# Mutating a nanobody against a Thermoprotei isomerase

The target is 1-(5-phosphoribosyl)-5-[(5-phosphoribosylamino)methylideneamino] imidazole-4-carboxamide isomerase from Thermoprotei: MIYIMPSIDISDGKAVKRIRGIRGSGIVVGNPIDIASKLYSDGYEYIHVVDLDAAEGRGDNENIIKEIVKIGFKWIQVGGGIRSIEKASRLLSYNVSAIVISTIFYTDTNLFRAILNSIGGEKILVAIDYNSNGNVYIAGWNRGVTTIASALDMIRNYNILGTLFTYISNEGTVKGIDRSICFYASKLDILKEYAGGVSSIEDLVYLKSCGFRFAVIGMALYQGILRGVKYV

The starting binder is a 119-residue nanobody: QVQLQESGGGLVQSGGSLRLSCAASRNNFSILEMGWYRQAPGNQRELVASITSNGVTNYVDSVKGRFTISRDIAENTVYLQMNSLNPEDTAVYYCKGEVIFRGELEDYWGKGTQVTVSS

At the site, the target's Trp75 and Tyr46 meet the binder's CDR1 loop, while CDR3 covers a largely hydrophobic stretch of strands bearing target Tyr3, Leu161, Leu191 and Phe214. CDR2 hydrogen-bonds to target Ser97 and nearby backbone. Loops of the target supply the positive charges of Lys74 and Arg213.

None of these nanobodies has been made or assayed, so all structures and outcomes are predictions. Residues are numbered sequentially along each chain, not by an antibody scheme. Each mutant is compared with the reference, the best design so far, which at first is the starting binder.

## 1. L32I

What follows from L32I, which moves a side-chain branch closer to the CDR1 backbone?

The mutant ranks higher and becomes the reference. Binder Leu32 rests against target Tyr46 and Trp75, and isoleucine keeps these contacts while adding target Lys74. Size and hydrophobicity hardly change, so the gain probably comes from shape.

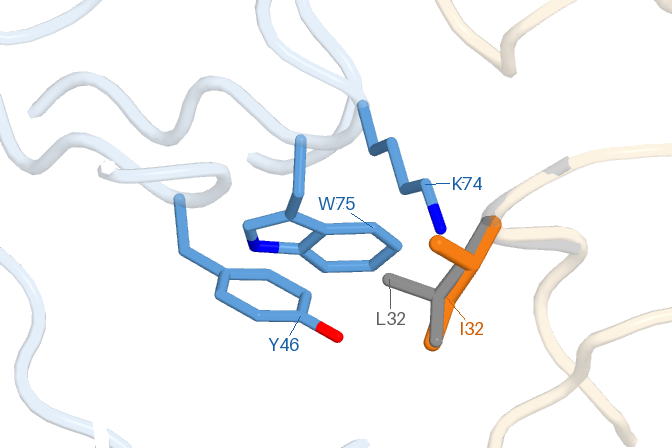
L32I beside target Tyr46, Lys74 and Trp75, with the old side chain in gray, the new one in orange and target residues in blue. Dashes in these pictures mark polar contacts in a single prediction; a bond that most other predictions lack is treated as absent in the text.

## 2. E104Y

How does E104Y, an aromatic ring in place of an acid in CDR3, fare?

The predicted effect is negative, and the reference stands. Binder Glu104 forms a salt bridge with target Arg213. Tyrosine lies against that arginine but cannot balance its charge, which likely explains the loss. Binder Glu33 also stops packing against target Lys74.

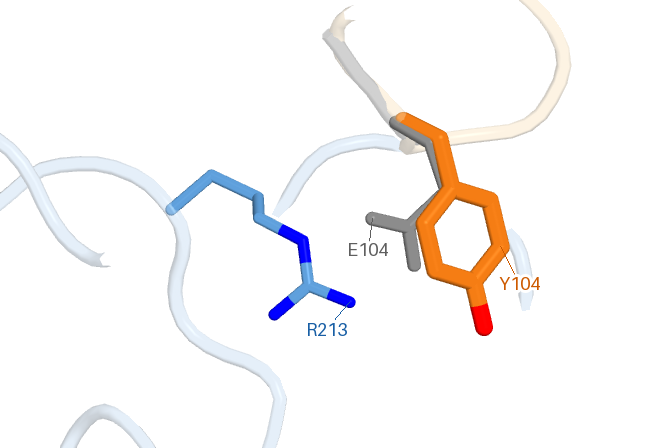
E104Y with target Arg213.

## 3. V56D

What happens when V56D puts an acid into CDR2?

The calculation disfavors it. Valine and aspartate both touch target Gly72, so the contacts leave the result unexplained. One possibility is that the carboxylate gives up some water without gaining a partner.

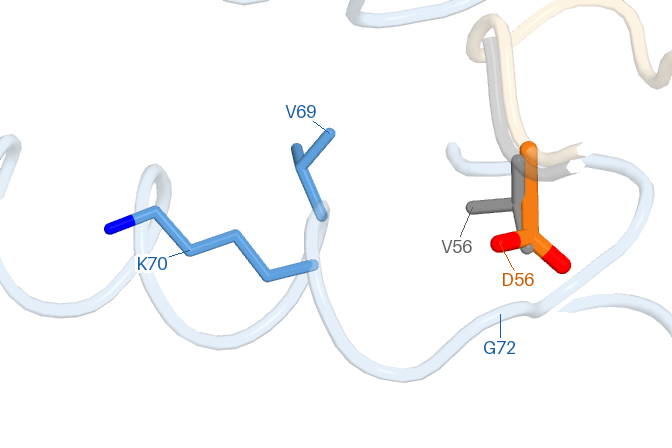
V56D near target Val69, Lys70 and Gly72.

## 4. E33D

Does it matter if E33D shortens a CDR1 acid by one carbon?

This mutant ranks lower. Binder Glu33 lies along target Lys74 and forms a salt bridge with it, whereas aspartate only grazes the lysine. The charge apparently needs glutamate's reach. Meanwhile, a hydrogen bond from binder Asn54 moves from the backbone of target Asn95 to that of Phe73.

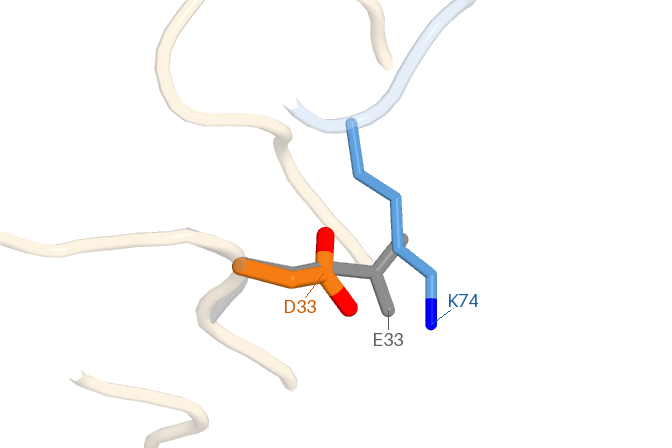
E33D with target Lys74.

## 5. I32M and E33Y

What is the effect of the adjacent CDR1 mutations I32M and E33Y?

The pair is disfavored by the calculation. Binder Met32 retains target Tyr46 and Trp75 but lacks isoleucine's contact with Lys74. Binder Tyr33 still meets that lysine, though without glutamate's salt bridge. A looser hold on the lysine is a plausible cause, and either mutation could contribute.

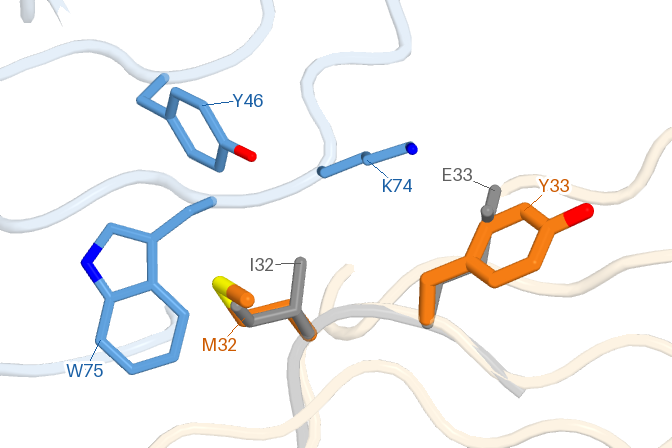
I32M and E33Y beside target Tyr46, Lys74 and Trp75.

## 6. I100P

How does the design respond to I100P in CDR3?

It ranks far lower. Binder Ile100 nestles against target Trp75, Leu161 and Leu191. The mutant cannot be placed reliably on the target, so its contacts are unknown. Proline has less reach and restricts the backbone, which may disturb both the packing and the loop.

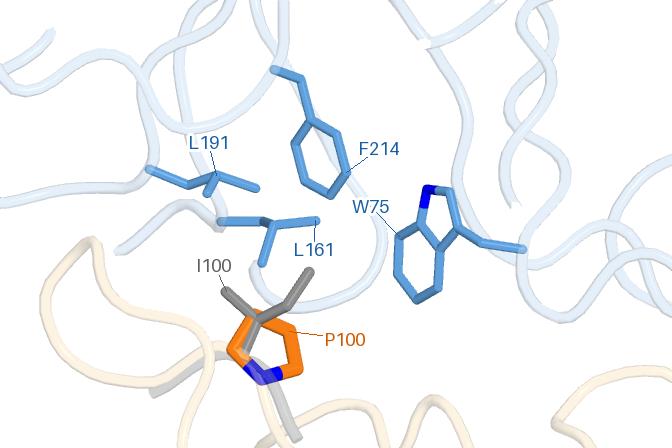
I100P with target Trp75, Leu161, Leu191 and Phe214.

## 7. E33D and N54D

What if E33D in CDR1 is combined with N54D in CDR2?

The predicted effect is strongly negative, and no dependable model of the complex emerges. In the reference, binder Glu33 pairs with target Lys74, and binder Asn54 hydrogen-bonds to target Ser97 and the Asn95 backbone. E33D alone costs less, suggesting that N54D adds harm in this combination, perhaps because aspartate cannot donate hydrogen bonds as an amide does.

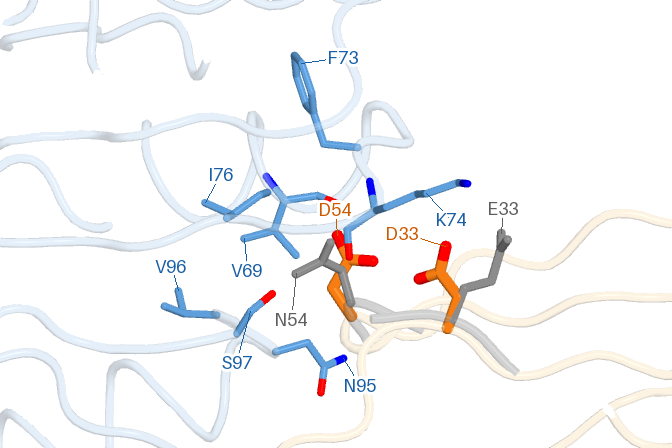
E33D and N54D laid onto the reference's pose, with target residues including Phe73, Lys74, Asn95 and Ser97.

## 8. S30W

Where does S30W, serine to tryptophan in CDR1, rank?

It ranks much lower than the reference. Binder Ser30 touches target Trp75 and hydrogen-bonds to the Glu122 backbone. Tryptophan instead leans on target Glu122 and Leu161. Elsewhere, binder Ile32 leaves target Tyr46, and target Lys74 loses its packing with binder Glu33 and a backbone hydrogen bond with binder Ser53. The bulky ring seems to push its neighbors out of position.

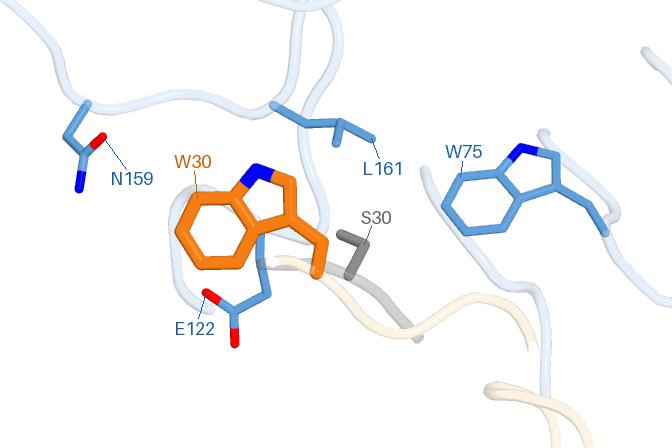
S30W among target Trp75, Glu122, Asn159 and Leu161.

## 9. G103S and L105M

What do G103S and L105M do together in CDR3?

Their predicted effect is negative. Where binder Gly103 makes only faint contact, serine hydrogen-bonds to target Asp189 and packs against it and Ile190. Binder Met105 keeps leucine's contacts with target Tyr3 and Phe214 and adds Tyr46. Binder Arg102 gains a backbone hydrogen bond with target Leu191, and binder Asn54 switches from target Asn95 to Phe73. The fuller contacts do not explain the decline, and neither mutation can be singled out.

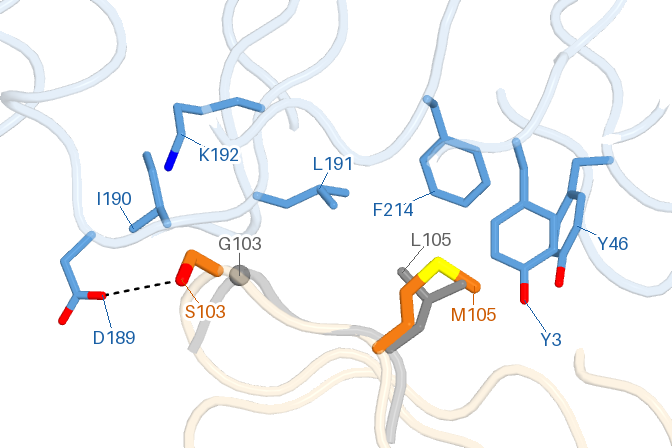
G103S and L105M with target residues including Tyr3, Tyr46, Asp189, Ile190 and Phe214.

## 10. S30Y

How does S30Y, which offers both a ring and a hydroxyl in CDR1, compare with the reference?

The calculation strongly disfavors it. Tyrosine contacts target Trp75, Glu122 and Lys123, trading serine's hydrogen bond to the Glu122 backbone for one to the Ser97 backbone. Binder Asn54 again shifts from target Asn95 to Phe73. These contacts alone do not account for so large a drop, but together with S30W the result suggests limited room.

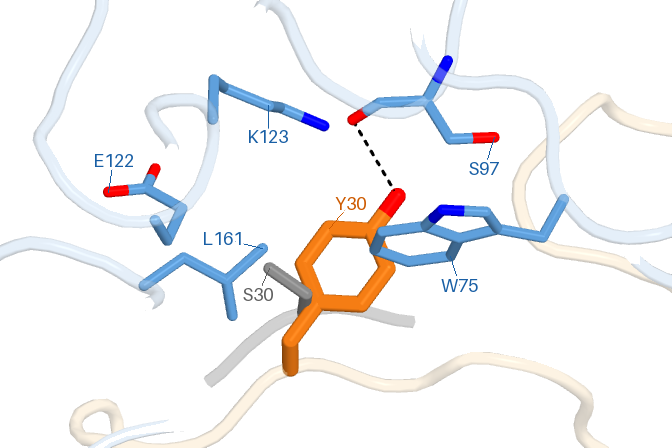
S30Y among target Trp75, Ser97, Glu122, Lys123 and Leu161.

## 11. N28F and S30A

What comes of making N28F and S30A together in CDR1?

The calculation favors the pair, and both join L32I in the reference. Binder Asn28 has no lasting contact, whereas phenylalanine spreads over target Gly121, Glu122, Asn159, Ile160 and Leu161. Binder Ala30 gives up serine's hydrogen bond but keeps target Trp75 and adds Leu161. The ring plausibly buries fresh surface while alanine fits beside it, though their contributions cannot be separated.

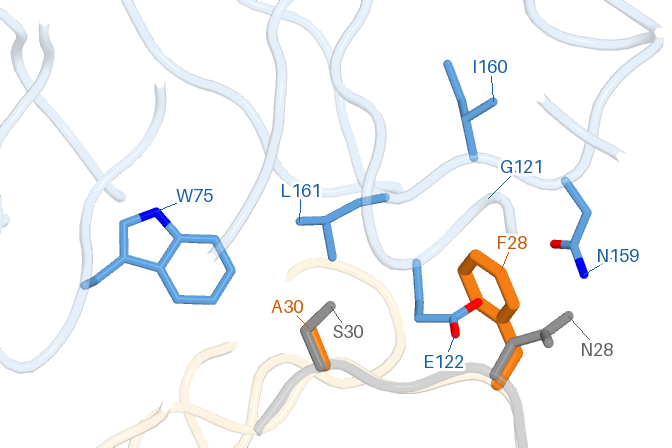
N28F and S30A with target Trp75, Gly121, Glu122, Asn159, Ile160 and Leu161.

## 12. I100Y

What does I100Y, an aliphatic-to-aromatic change in CDR3, do?

The mutant ranks far lower, and its placement on the target is uncertain. Isoleucine's seat against target Trp75, Leu161 and Leu191 may not accommodate a long, flat ring with a polar tip. With I100P, this points to a site that is selective about shape.

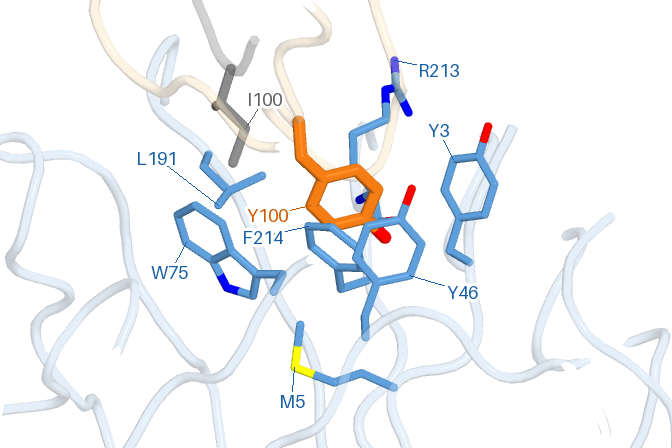
I100Y laid onto the reference's pose, with target residues including Tyr3, Tyr46, Trp75, Leu191 and Phe214.

## 13. I100V and L105T

How do I100V and L105T, both smaller side chains in CDR3, fare?

The predicted effect is large and negative. Binder Val100 keeps target Leu161 and Leu191 but loses Trp75. Binder Leu105 touches target Tyr3, Arg213 and Phe214 in this reference, while threonine reaches only Phe214. Among other shifts, binder Phe28 loses target Gly121, Glu122 and Ile160. Thinner hydrophobic packing is a likely cause, although each mutation's share is unknown.

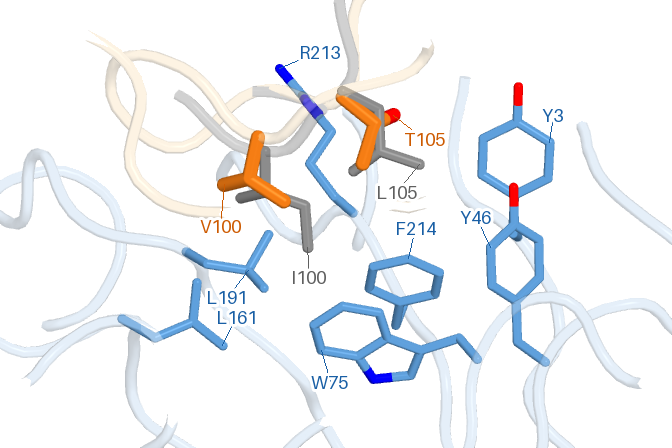
I100V and L105T with target residues including Tyr3, Trp75, Leu161, Leu191, Arg213 and Phe214.

## 14. N54T

What happens when N54T exchanges an amide for a branched alcohol in CDR2?

The predicted effect is positive, so N54T is carried forward. In the outgoing reference, binder Asn54 touches target Ile76 and hydrogen-bonds to Ser97 and the backbones of Trp75 and Asn95. Threonine bonds to the target's Phe73 backbone instead and packs against Trp75 and Ile76. Its hydroxyl and methyl may better match this mix of exposed backbone and nonpolar surface.

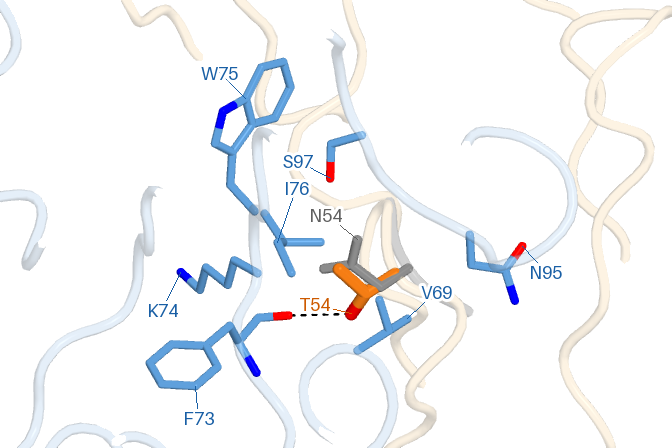
N54T with target residues including Phe73, Trp75, Ile76, Asn95 and Ser97.

## 15. V56S

Where does V56S, a small polar substitution in CDR2, rank?

It ranks about level with the reference, which keeps valine. Both side chains touch target Gly72. Valine's hydrophobic bulk therefore seems dispensable, and the earlier penalty for V56D more likely reflects charge.

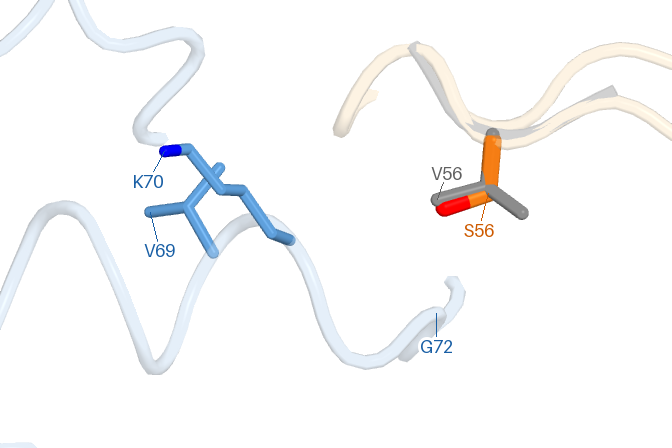
V56S near target Val69, Lys70 and Gly72.

## 16. A30V

What is the effect of A30V, a modest enlargement in CDR1?

The mutant is disfavored by the calculation. Valine keeps alanine's contacts with target Trp75 and Leu161 and adds Glu122, but the binder's framework Arg71 loses its hydrogen bond to target Asn95. As with tryptophan and tyrosine here, extra bulk may shift how the binder sits.

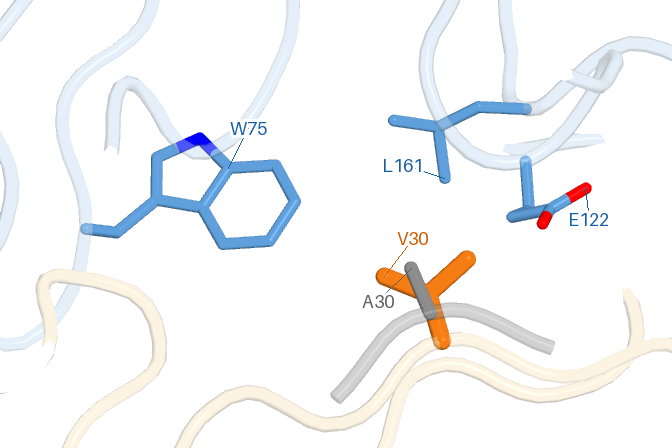
A30V beside target Trp75, Glu122 and Leu161.

## 17. S53D

How does S53D, a carboxylate in place of a hydroxyl in CDR2, fare?

It ranks lower, leaving the reference unchanged. Binder Ser53 hydrogen-bonds to target Ser97 and holds the target's Lys74 backbone through both its side chain and its main chain. Aspartate keeps only the link to Ser97, probably because it is larger and lacks serine's donor hydroxyl.

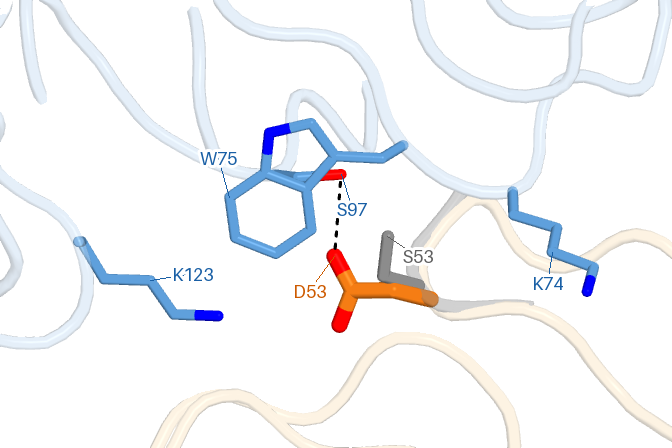
S53D with target Lys74, Trp75, Ser97 and Lys123.

## The resulting design

The best design carries N28F, S30A, L32I and N54T, ranks far higher than the start, and has a confidently predicted interface.

Its sequence is: QVQLQESGGGLVQSGGSLRLSCAASRNFFAIIEMGWYRQAPGNQRELVASITSTGVTNYVDSVKGRFTISRDIAENTVYLQMNSLNPEDTAVYYCKGEVIFRGELEDYWGKGTQVTVSS

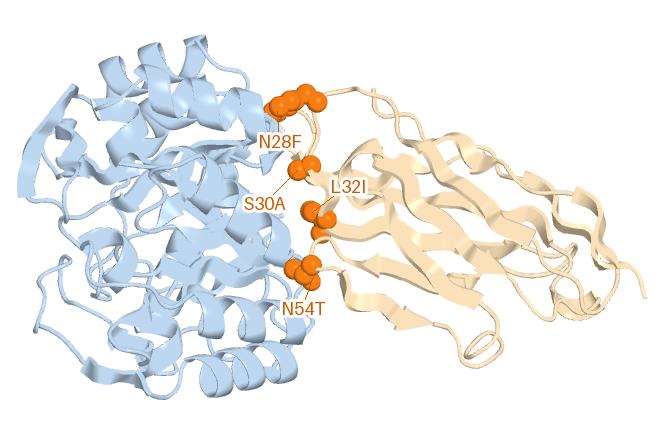
The whole final complex, with the target in pale blue, the binder in pale orange and the side chains changed by N28F, S30A, L32I and N54T as orange spheres.

## What this target wants from a binder

The predictions favor closely fitted hydrophobic side chains over the target's strands. Binder Ile32 covers target Tyr46 and Trp75, binder Ile100 meets target Trp75, Leu161 and Leu191, and binder Leu105 lies on target Tyr3 and Phe214. In CDR1, aromatic Phe28 and small Ala30 are favored as a pair, extending the interface around target Leu161.

Around this core, the calculation prefers acids that reach the target's positive charges: binder Glu33 for target Lys74, alongside the binder's unvaried Glu98, and binder Glu104 for target Arg213. In CDR2 it favors the small hydroxyl residues Ser53 and Thr54 against the target's backbone, while position 56 accepts valine or serine.

The predictions argue against bulk at binder position 30, proline or tyrosine at 100, shrinking 100 and 105 together, and giving up the salt bridges. They also disfavor aspartate at 53 and 56, and probably at 54. Added contacts alone are a poor guide here, since the favored designs seem to gain packing while leaving the charge pairs and the hydrophobic core in place.